A glutamate on the mostly helical face of the target, a DUF4296 domain-containing protein from Flavobacterium, lay against CDR2 of the starting nanobody, while CDR3 reached across neighbouring glutamine, hydrophobic and lysine side chains. All structures and outcomes here were computed, and none was checked by experiment.

Target sequence: MKTIMSFLFVLVLSISSYAQEKNITPQNKLQADIKNGTVTLYVLSGIVSSATPADKGFLEKYNVKYHDFGCVIPENIDYYREYNLLVLQYLKKKFGTKWEKDVRKNILGSKEWKTKK

Starting nanobody: QVQLVESGGGSVQAGGSLRLSCAASGTTDFILLYGWFRQAPGKEREGVAALYKSTGSTYYADSVKGRFTVSLDNAKNTVYLQMNSLKPEDTALYYCAAMTLNLGDDDDNLFAWYWGQGTQVTVSA

Predicted structure:
């Protein structure tokens, strides 16, 4: 029973082996981050910080914080984009659409999010 | 509720090619990720390829990288696996899978997975 469930879980993890070279799949990271209260939206703002006064309220309302890579493009930028998009799906499921007005507009994946109908 | 139907399996000689198709129906707008898995006789089921719907980003197992290509026709809700340079060790039952957010309130089970019935691929030497 637990062995069968663990087997299927491992199979799902193995499909993302390239993305897991360092850690875990975006979906498994989100699962762990929700459990630990460490859900994060990743930002690549460049030379000017994109922090806003709304960030504190966003953290208080939704328990989501920001991590800004600044000008340093991470090797696995697509990993963080996928993770962010999963975070947005999670927020939509848990809180509806109210968070969308408060979230920073330049998080990784914002373009992909806006083009989904 | 998502239903997945695979097709395109068959027999081919080593070095040949096959294209698998997986037609998704139901609440397909909620699909976040498509995956291809396979299970050879006497072996554990393993992941082969994945495609994230929102970005189109793809990922591959090392054993198939460079030979297999996953793609999505979003208008038809159909994901494909193009398998080139097939080897006898690629012989397996191939499954299509889709991941959505779980409809329940259980944060411990955030994602729901849906599976097709599988399609057989046999590669002879």
């Amino acid at each position: 029973m637990k062995t069968i469930m663990s087997f299927l879980f491992v199979l799902v993890l193995s499909i993302s082996s390239y993305a897991q070279e360092k850690n875990i799949t975006p979906q498994n990271k989100l699962q762990a981050d929700i459990k630990n209260g460490t859900v994060t939206l990743y930002v690549l703002s460049g030379i000017v910080s994109s922090a806003t006064p709304a960030d504190k309220g966003f953290l208080e309302k939704y328990n989501v914080k920001y991590h800004d890579f600044g000008c340093v493009i991470p090797e696995n930028i697509d990993y963080y984009r996928e993770y962010n998009l999963l975070v947005l799906q999670y927020l939509k499921k848990k809180f509806g659409t109210k968070w969308e007005k408060d979230v920073r507009k330049n998080i990784l994946g914002s373009k992909e999010w806006k083009t989904k109908k | 509720q998502v239903q997945l139907v695979e097709s395109g399996g068959g027999s081919v000689q080593a070095g040949g090619s096959l294209r698998l198709s997986c037609a998704a129906s139901g609440t397909t707008d909620f699909i976040l990720l498509y995956g291809w898995f396979r299970q050879a006789p006497g072996k554990e089921r393993e992941g082969v390829a994945a495609l994230y719907k929102s970005t189109g980003s793809t990922y591959y197992a090392d054993s198939v990288k460079g030979r297999f290509t996953v793609s999505l026709d979003n208008a038809k809700n159909t994901v494909y696996l193009q398998m080139n340079s097939l080897k006898p060790e690629d012989t397996a039952l191939y499954y299509c899978a889709a991941m959505t957010l779980n409809l329940g309130d259980d944060d411990d089970n955030l994602f729901a997975w849906y599976w097709g019935q599988g399609t057989q691929v046999t590669v002879s030497a």

Numbering runs sequentially along each chain, and every mutation belongs to the nanobody.

## Step 1: S54G and L103T

With S54G and L103T, predicted binding improved over the starting design. CDR2 position 54 only grazed target L85 and E112 before and after, as CDR3 position 103 did target K93. These marginal contacts did not explain the gain. The pair became the current lead.

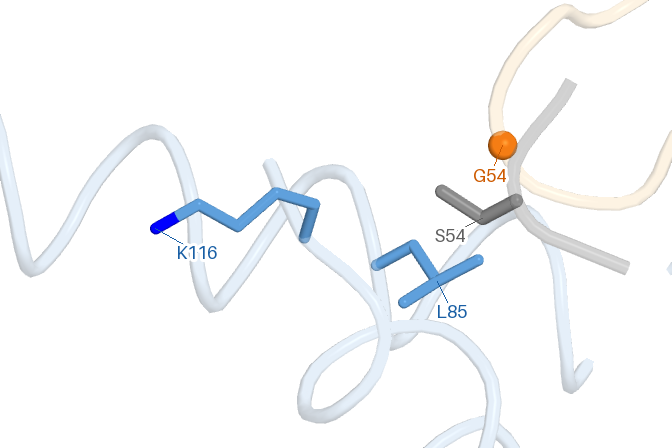
S54G near target L85 and K116, with the old side chain gray, the new one orange and target residues blue. The close-ups each come from a single predicted structure, whose polar contacts are dashed; some don't hold up in repeat predictions, and the text doesn't count them.

## Step 2: F111Y

Against the current lead, F111Y kept predicted affinity near baseline. This CDR3 ring still rested against target Q27 and added a hydrogen bond to its backbone. However, the pose shifted and CDR3 lost polar links to target K93 and K94, perhaps cancelling the benefit. F111 was kept.

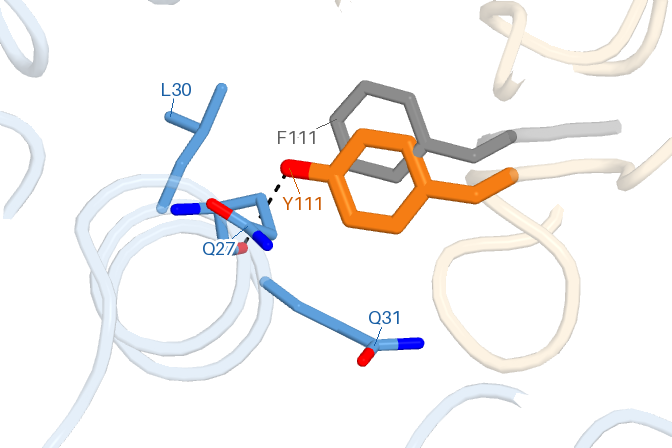
F111Y with target Q27, L30 and Q31.

## Step 3: G104Y

The G104Y variant was predicted to bind on par with the current lead. This CDR3 position hydrogen-bonded to target K93 through the backbone with either residue, and the ring found no packing partner. The lead was unchanged.

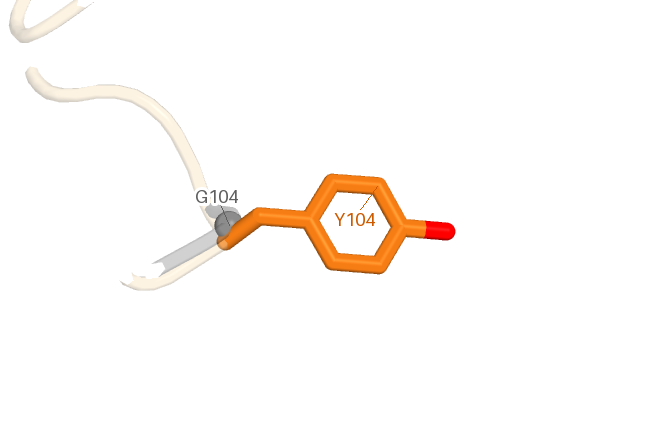
G104Y, with no target residue close enough to be drawn.

## Step 4: Y52T

Y52T made the binder less potent in the model. The CDR2 tyrosine had spanned target P26, Q27 and E82, hydrogen-bonding to Q27. Threonine gained a hydrogen bond to E82 but touched neither of the others, and the pose shifted. The ring's reach probably mattered, and Y52 stayed.

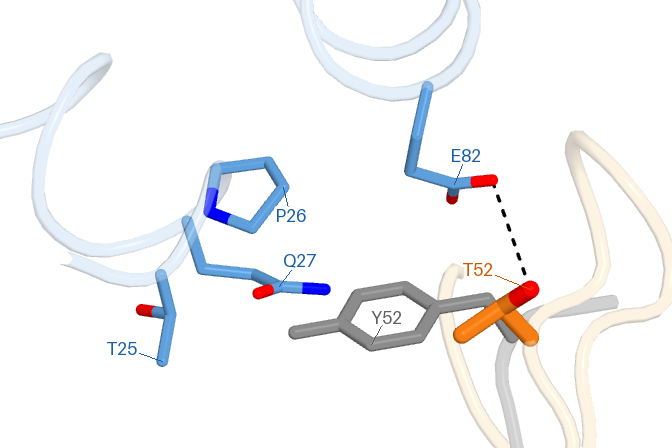
Y52T with target T25, P26, Q27 and E82.

## Step 5: S57N

With S57N, predicted binding improved. Both serine and asparagine at this CDR2 position hydrogen-bonded to target E82. The longer amide may have met the carboxylate more comfortably in the shifted pose, although the contacts showed no clear cause. N57 was carried forward.

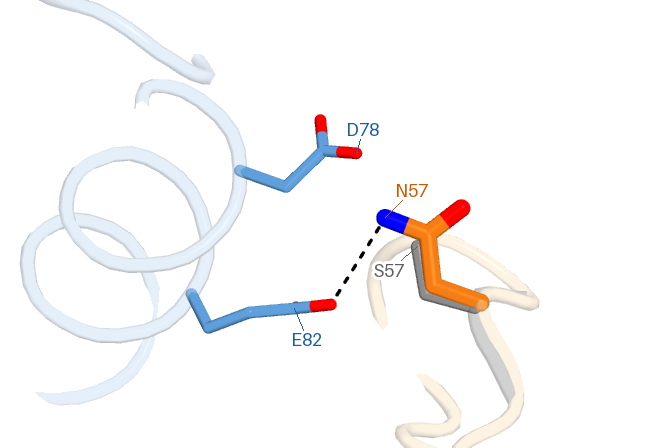
S57N with target D78 and E82, the old binder laid onto the new pose.

## Step 6: L32S and T55Y

Together, L32S and T55Y sharply lowered predicted affinity. In CDR1, serine traded leucine's packing against target L86 and Q89 for a hydrogen bond to Q89. In CDR2, tyrosine reached target D78 and E112 but held E82 through a backbone hydrogen bond, without threonine's packing there. Lost hydrophobic cover or added bulk could have been responsible, and both mutations were discarded.

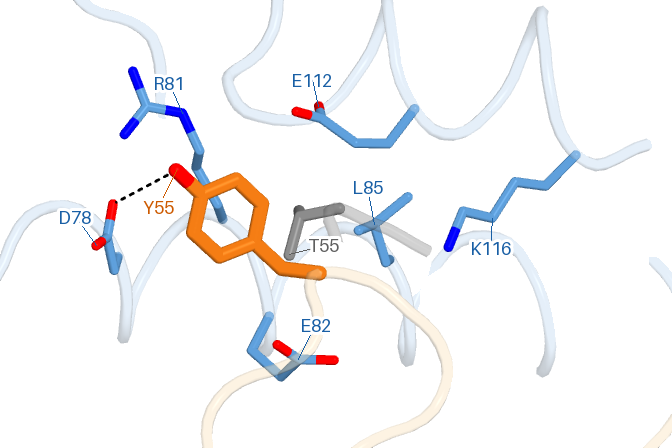
T55Y with target D78, R81, E82, L85, E112 and K116.

## Step 7: G104Y, D107V and F111W

The CDR3 variant G104Y, D107V, F111W was predicted to bind more strongly and became the current lead. In a shifted pose, Y104 now lay against target Y90, K93 and K94. V107 gave up the aspartate's salt bridge to target K94 but packed against Q31, I34 and K35. W111 hydrogen-bonded to the backbone of target Q27 and extended to L30 and L86, while binder D108 gained a salt bridge to target K35. Broader nonpolar contact probably helped, though no single mutation could be credited.

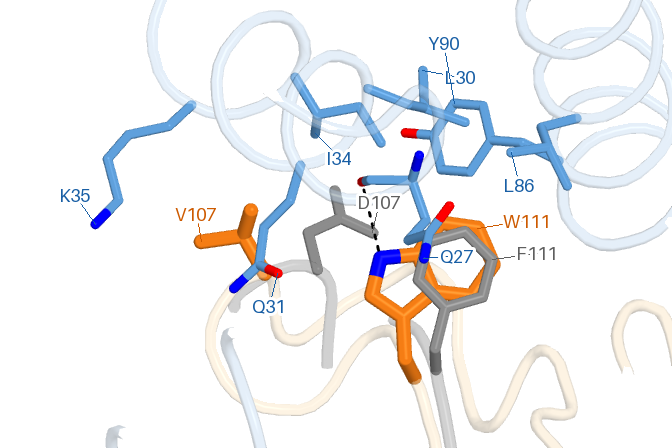
D107V and F111W with target Q27, L30, Q31, I34, K35, L86 and Y90.

## Step 8: G54Y and L110F

G54Y with L110F rendered the binder far less potent in the model. Y54 gained contacts with target L85, Q89, W113 and K116, but F110 in CDR3 lost leucine's contact with target Y90. Binder V107 lost packing and D108 its salt bridge, suggesting that added bulk had displaced CDR3. Neither mutation was kept.

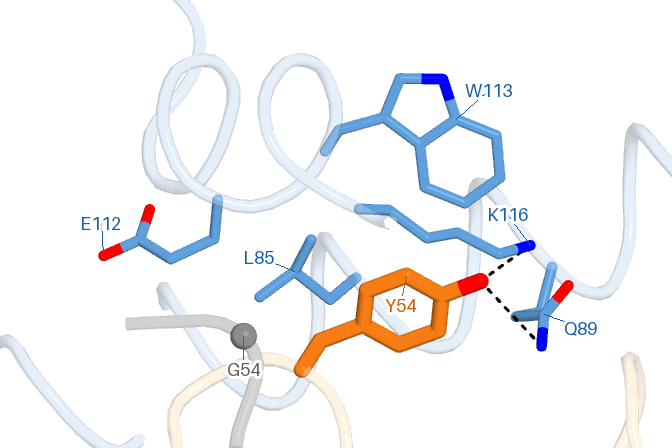
G54Y with target L85, Q89, E112, W113 and K116.

## Step 9: Y59F and N102E

With Y59F and N102E, predicted binding deteriorated. Lacking the hydroxyl, CDR2 residue 59 lost its hydrogen bond to target E82 and moved against target Y18, and binder N57 also let go of E82. A new backbone hydrogen bond from E102 in CDR3 to target K93 apparently did not compensate. The lead stood.

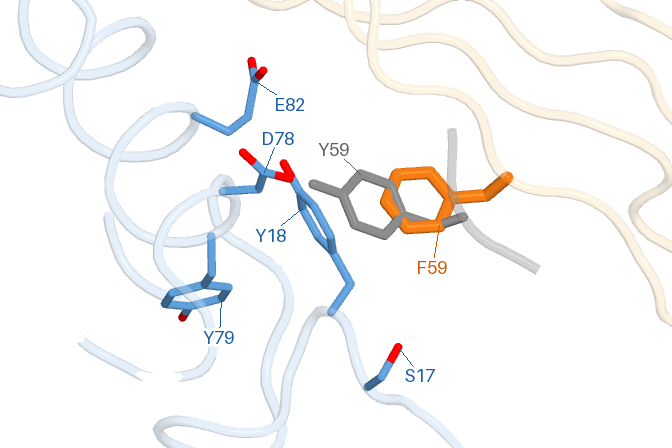
Y59F with target S17, Y18, D78, Y79 and E82.

## Step 10: Y104G, V107D and W111Y

Combining Y104G, V107D and W111Y lowered predicted affinity. G104 and D107 only skimmed the target, while Y111 kept its hold on target Q27 but missed L30 and L86. This near reversal of step 7 supported the value of CDR3 packing and was not adopted.

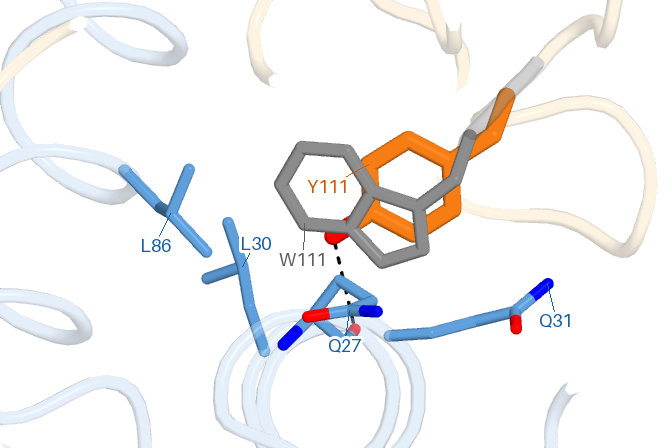
W111Y with target Q27, L30, Q31 and L86.

## Step 11: Y59K, Y104Q and L110I

The Y59K, Y104Q, L110I variant was predicted to bind about as well as the current lead, which was retained. K59 made no stable contact, and Q104 only brushed target K93. I110 exchanged target Y90 for L30 and added a backbone hydrogen bond to Q31. Gains may have offset losses, but evidently neither tyrosine was indispensable.

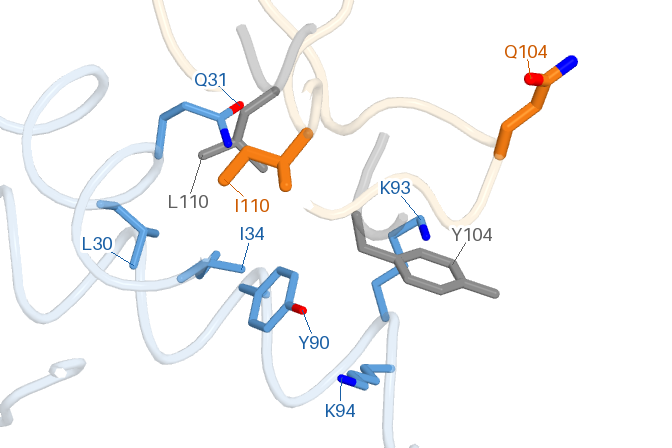
L110I and Y104Q with target L30, Q31, I34, Y90, K93 and K94.

## Step 12: L33Y, Y59D and V107F

L33Y, Y59D and V107F left the binder far less potent in the model. Y33 in CDR1 gained hydrogen bonds to target Q27 and E82, but binder Y52 lost its bond to Q27. D59 lost contact with target E82, plausibly through charge repulsion, and F107 lacked valine's packing against target Q31 and I34. The set was dropped with individual effects unresolved.

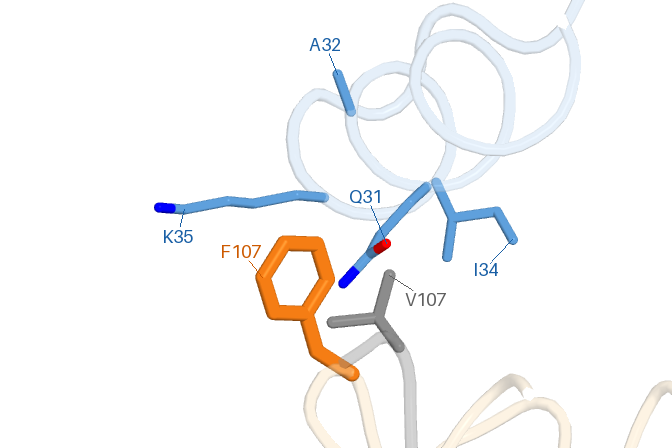
V107F with target Q31, A32, I34 and K35.

## Step 13: Y52R, N57R and L110V

With Y52R, N57R and L110V, predicted binding deteriorated severely, and the lead stood. The complex could not be modelled reliably, so the new contacts were unknown. Two long arginines may have crowded the space where Y52 and N57 met target E82, despite their complementary charge. Valine also offered less reach than L110.

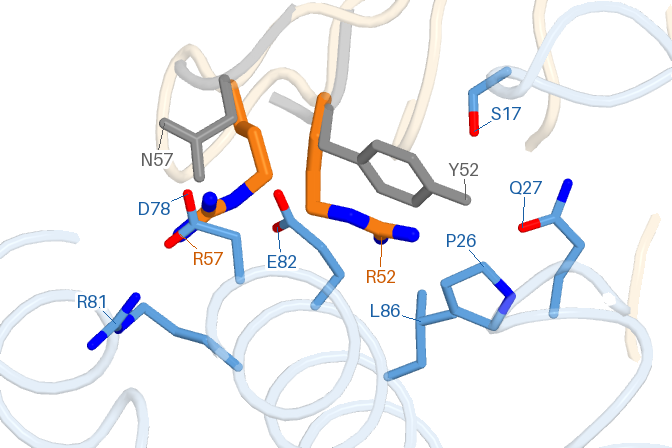
Y52R and N57R with target S17, P26, Q27, D78, R81, E82 and L86, the variant laid onto the earlier design's pose.

## Step 14: L32F and L33D

L32F and L33D greatly lowered predicted affinity and were discarded. Again, no dependable binding arrangement emerged. L32 had fitted against target L86 and Q89, whereas L33 scarcely reached target Q27. A bulkier ring or a poorly solvated charge could have disrupted CDR1.

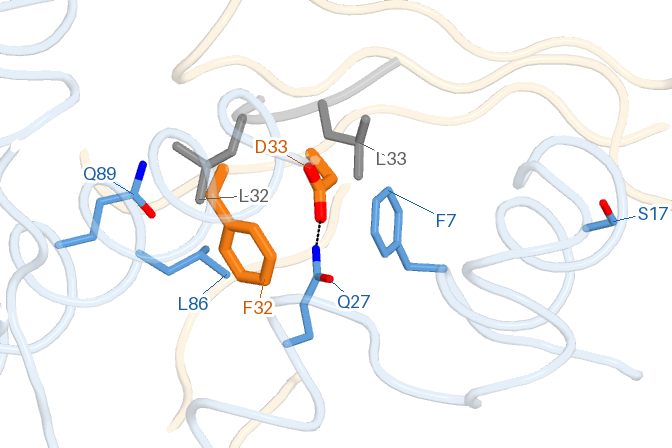
L32F and L33D with target F7, S17, Q27, L86 and Q89.

## Step 15: L110F

The L110F variant was predicted to bind far more weakly, so L110 stayed. The ring kept target Q31 and I34 but lost Y90, while binder V107, D108 and W111 lost contacts with target I34, K35 and L30, respectively. Since isoleucine had been tolerated in step 11, the ring probably disturbed its neighbours. This mutation alone could have accounted for step 8.

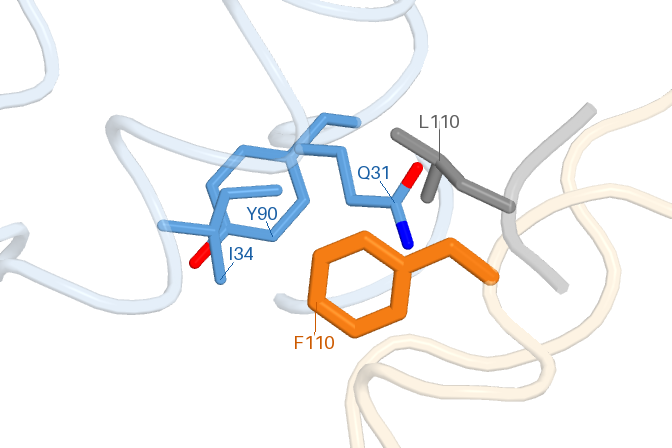
L110F with target Q31, I34 and Y90.

## Step 16: W111L

W111L made the binder less potent in the model and was not kept. Leucine still touched target Q27 but lost the backbone hydrogen bond and the reach to L30 and L86. The indole, both broad and a hydrogen-bond donor, appeared better suited to this patch.

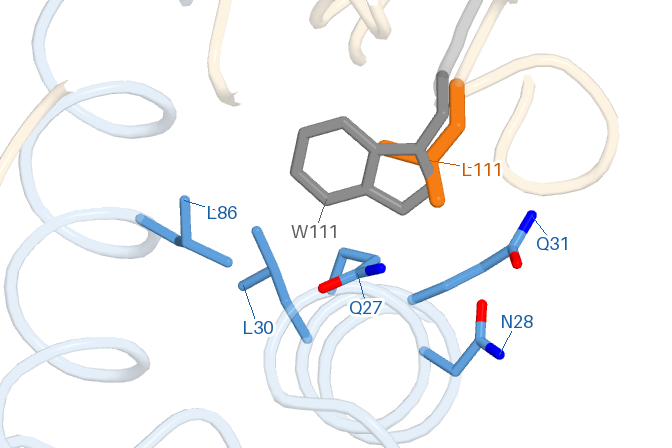
W111L with target Q27, N28, L30, Q31 and L86.

## What the predictions favored

The best design came from step 7 and carried S54G, L103T, S57N, G104Y, D107V and F111W. It had a confidently modelled interface and far better predicted binding than the start.

Final nanobody: QVQLVESGGGSVQAGGSLRLSCAASGTTDFILLYGWFRQAPGKEREGVAALYKGTGNTYYADSVKGRFTVSLDNAKNTVYLQMNSLKPEDTALYYCAAMTLNTYDDVDNLWAWYWGQGTQVTVSA

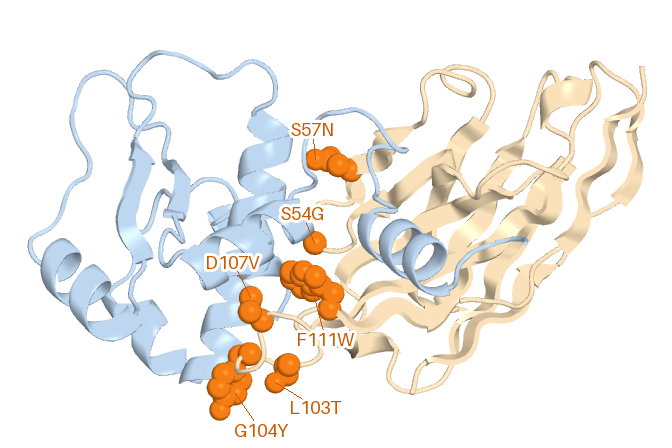
The final complex, with the target pale blue, the binder pale orange and side chains that differ from the start as orange spheres.

Around target E82, the predictions favored neutral hydrogen-bond donors: binder Y52, which also reached target P26 and Q27, the compact T55 and N57, and the more replaceable Y59. Elsewhere they favored fitted hydrophobic side chains, with binder L32 against target L86 and Q89, V107 and L110 around target Q31 and I34, and the large W111 across target Q27, L30 and L86. Binder L101 and the replaceable Y104 covered target K93, while binder D108 paired with target K35.

The clearest substitutions to avoid were phenylalanine at binder position 110, threonine at 52 and leucine at 111. Arginines at 52 and 57, rings at 55 and 107, and replacements of L32 were disfavored too, though only in combinations. New contacts were of little predicted value when they came at the cost of established ones.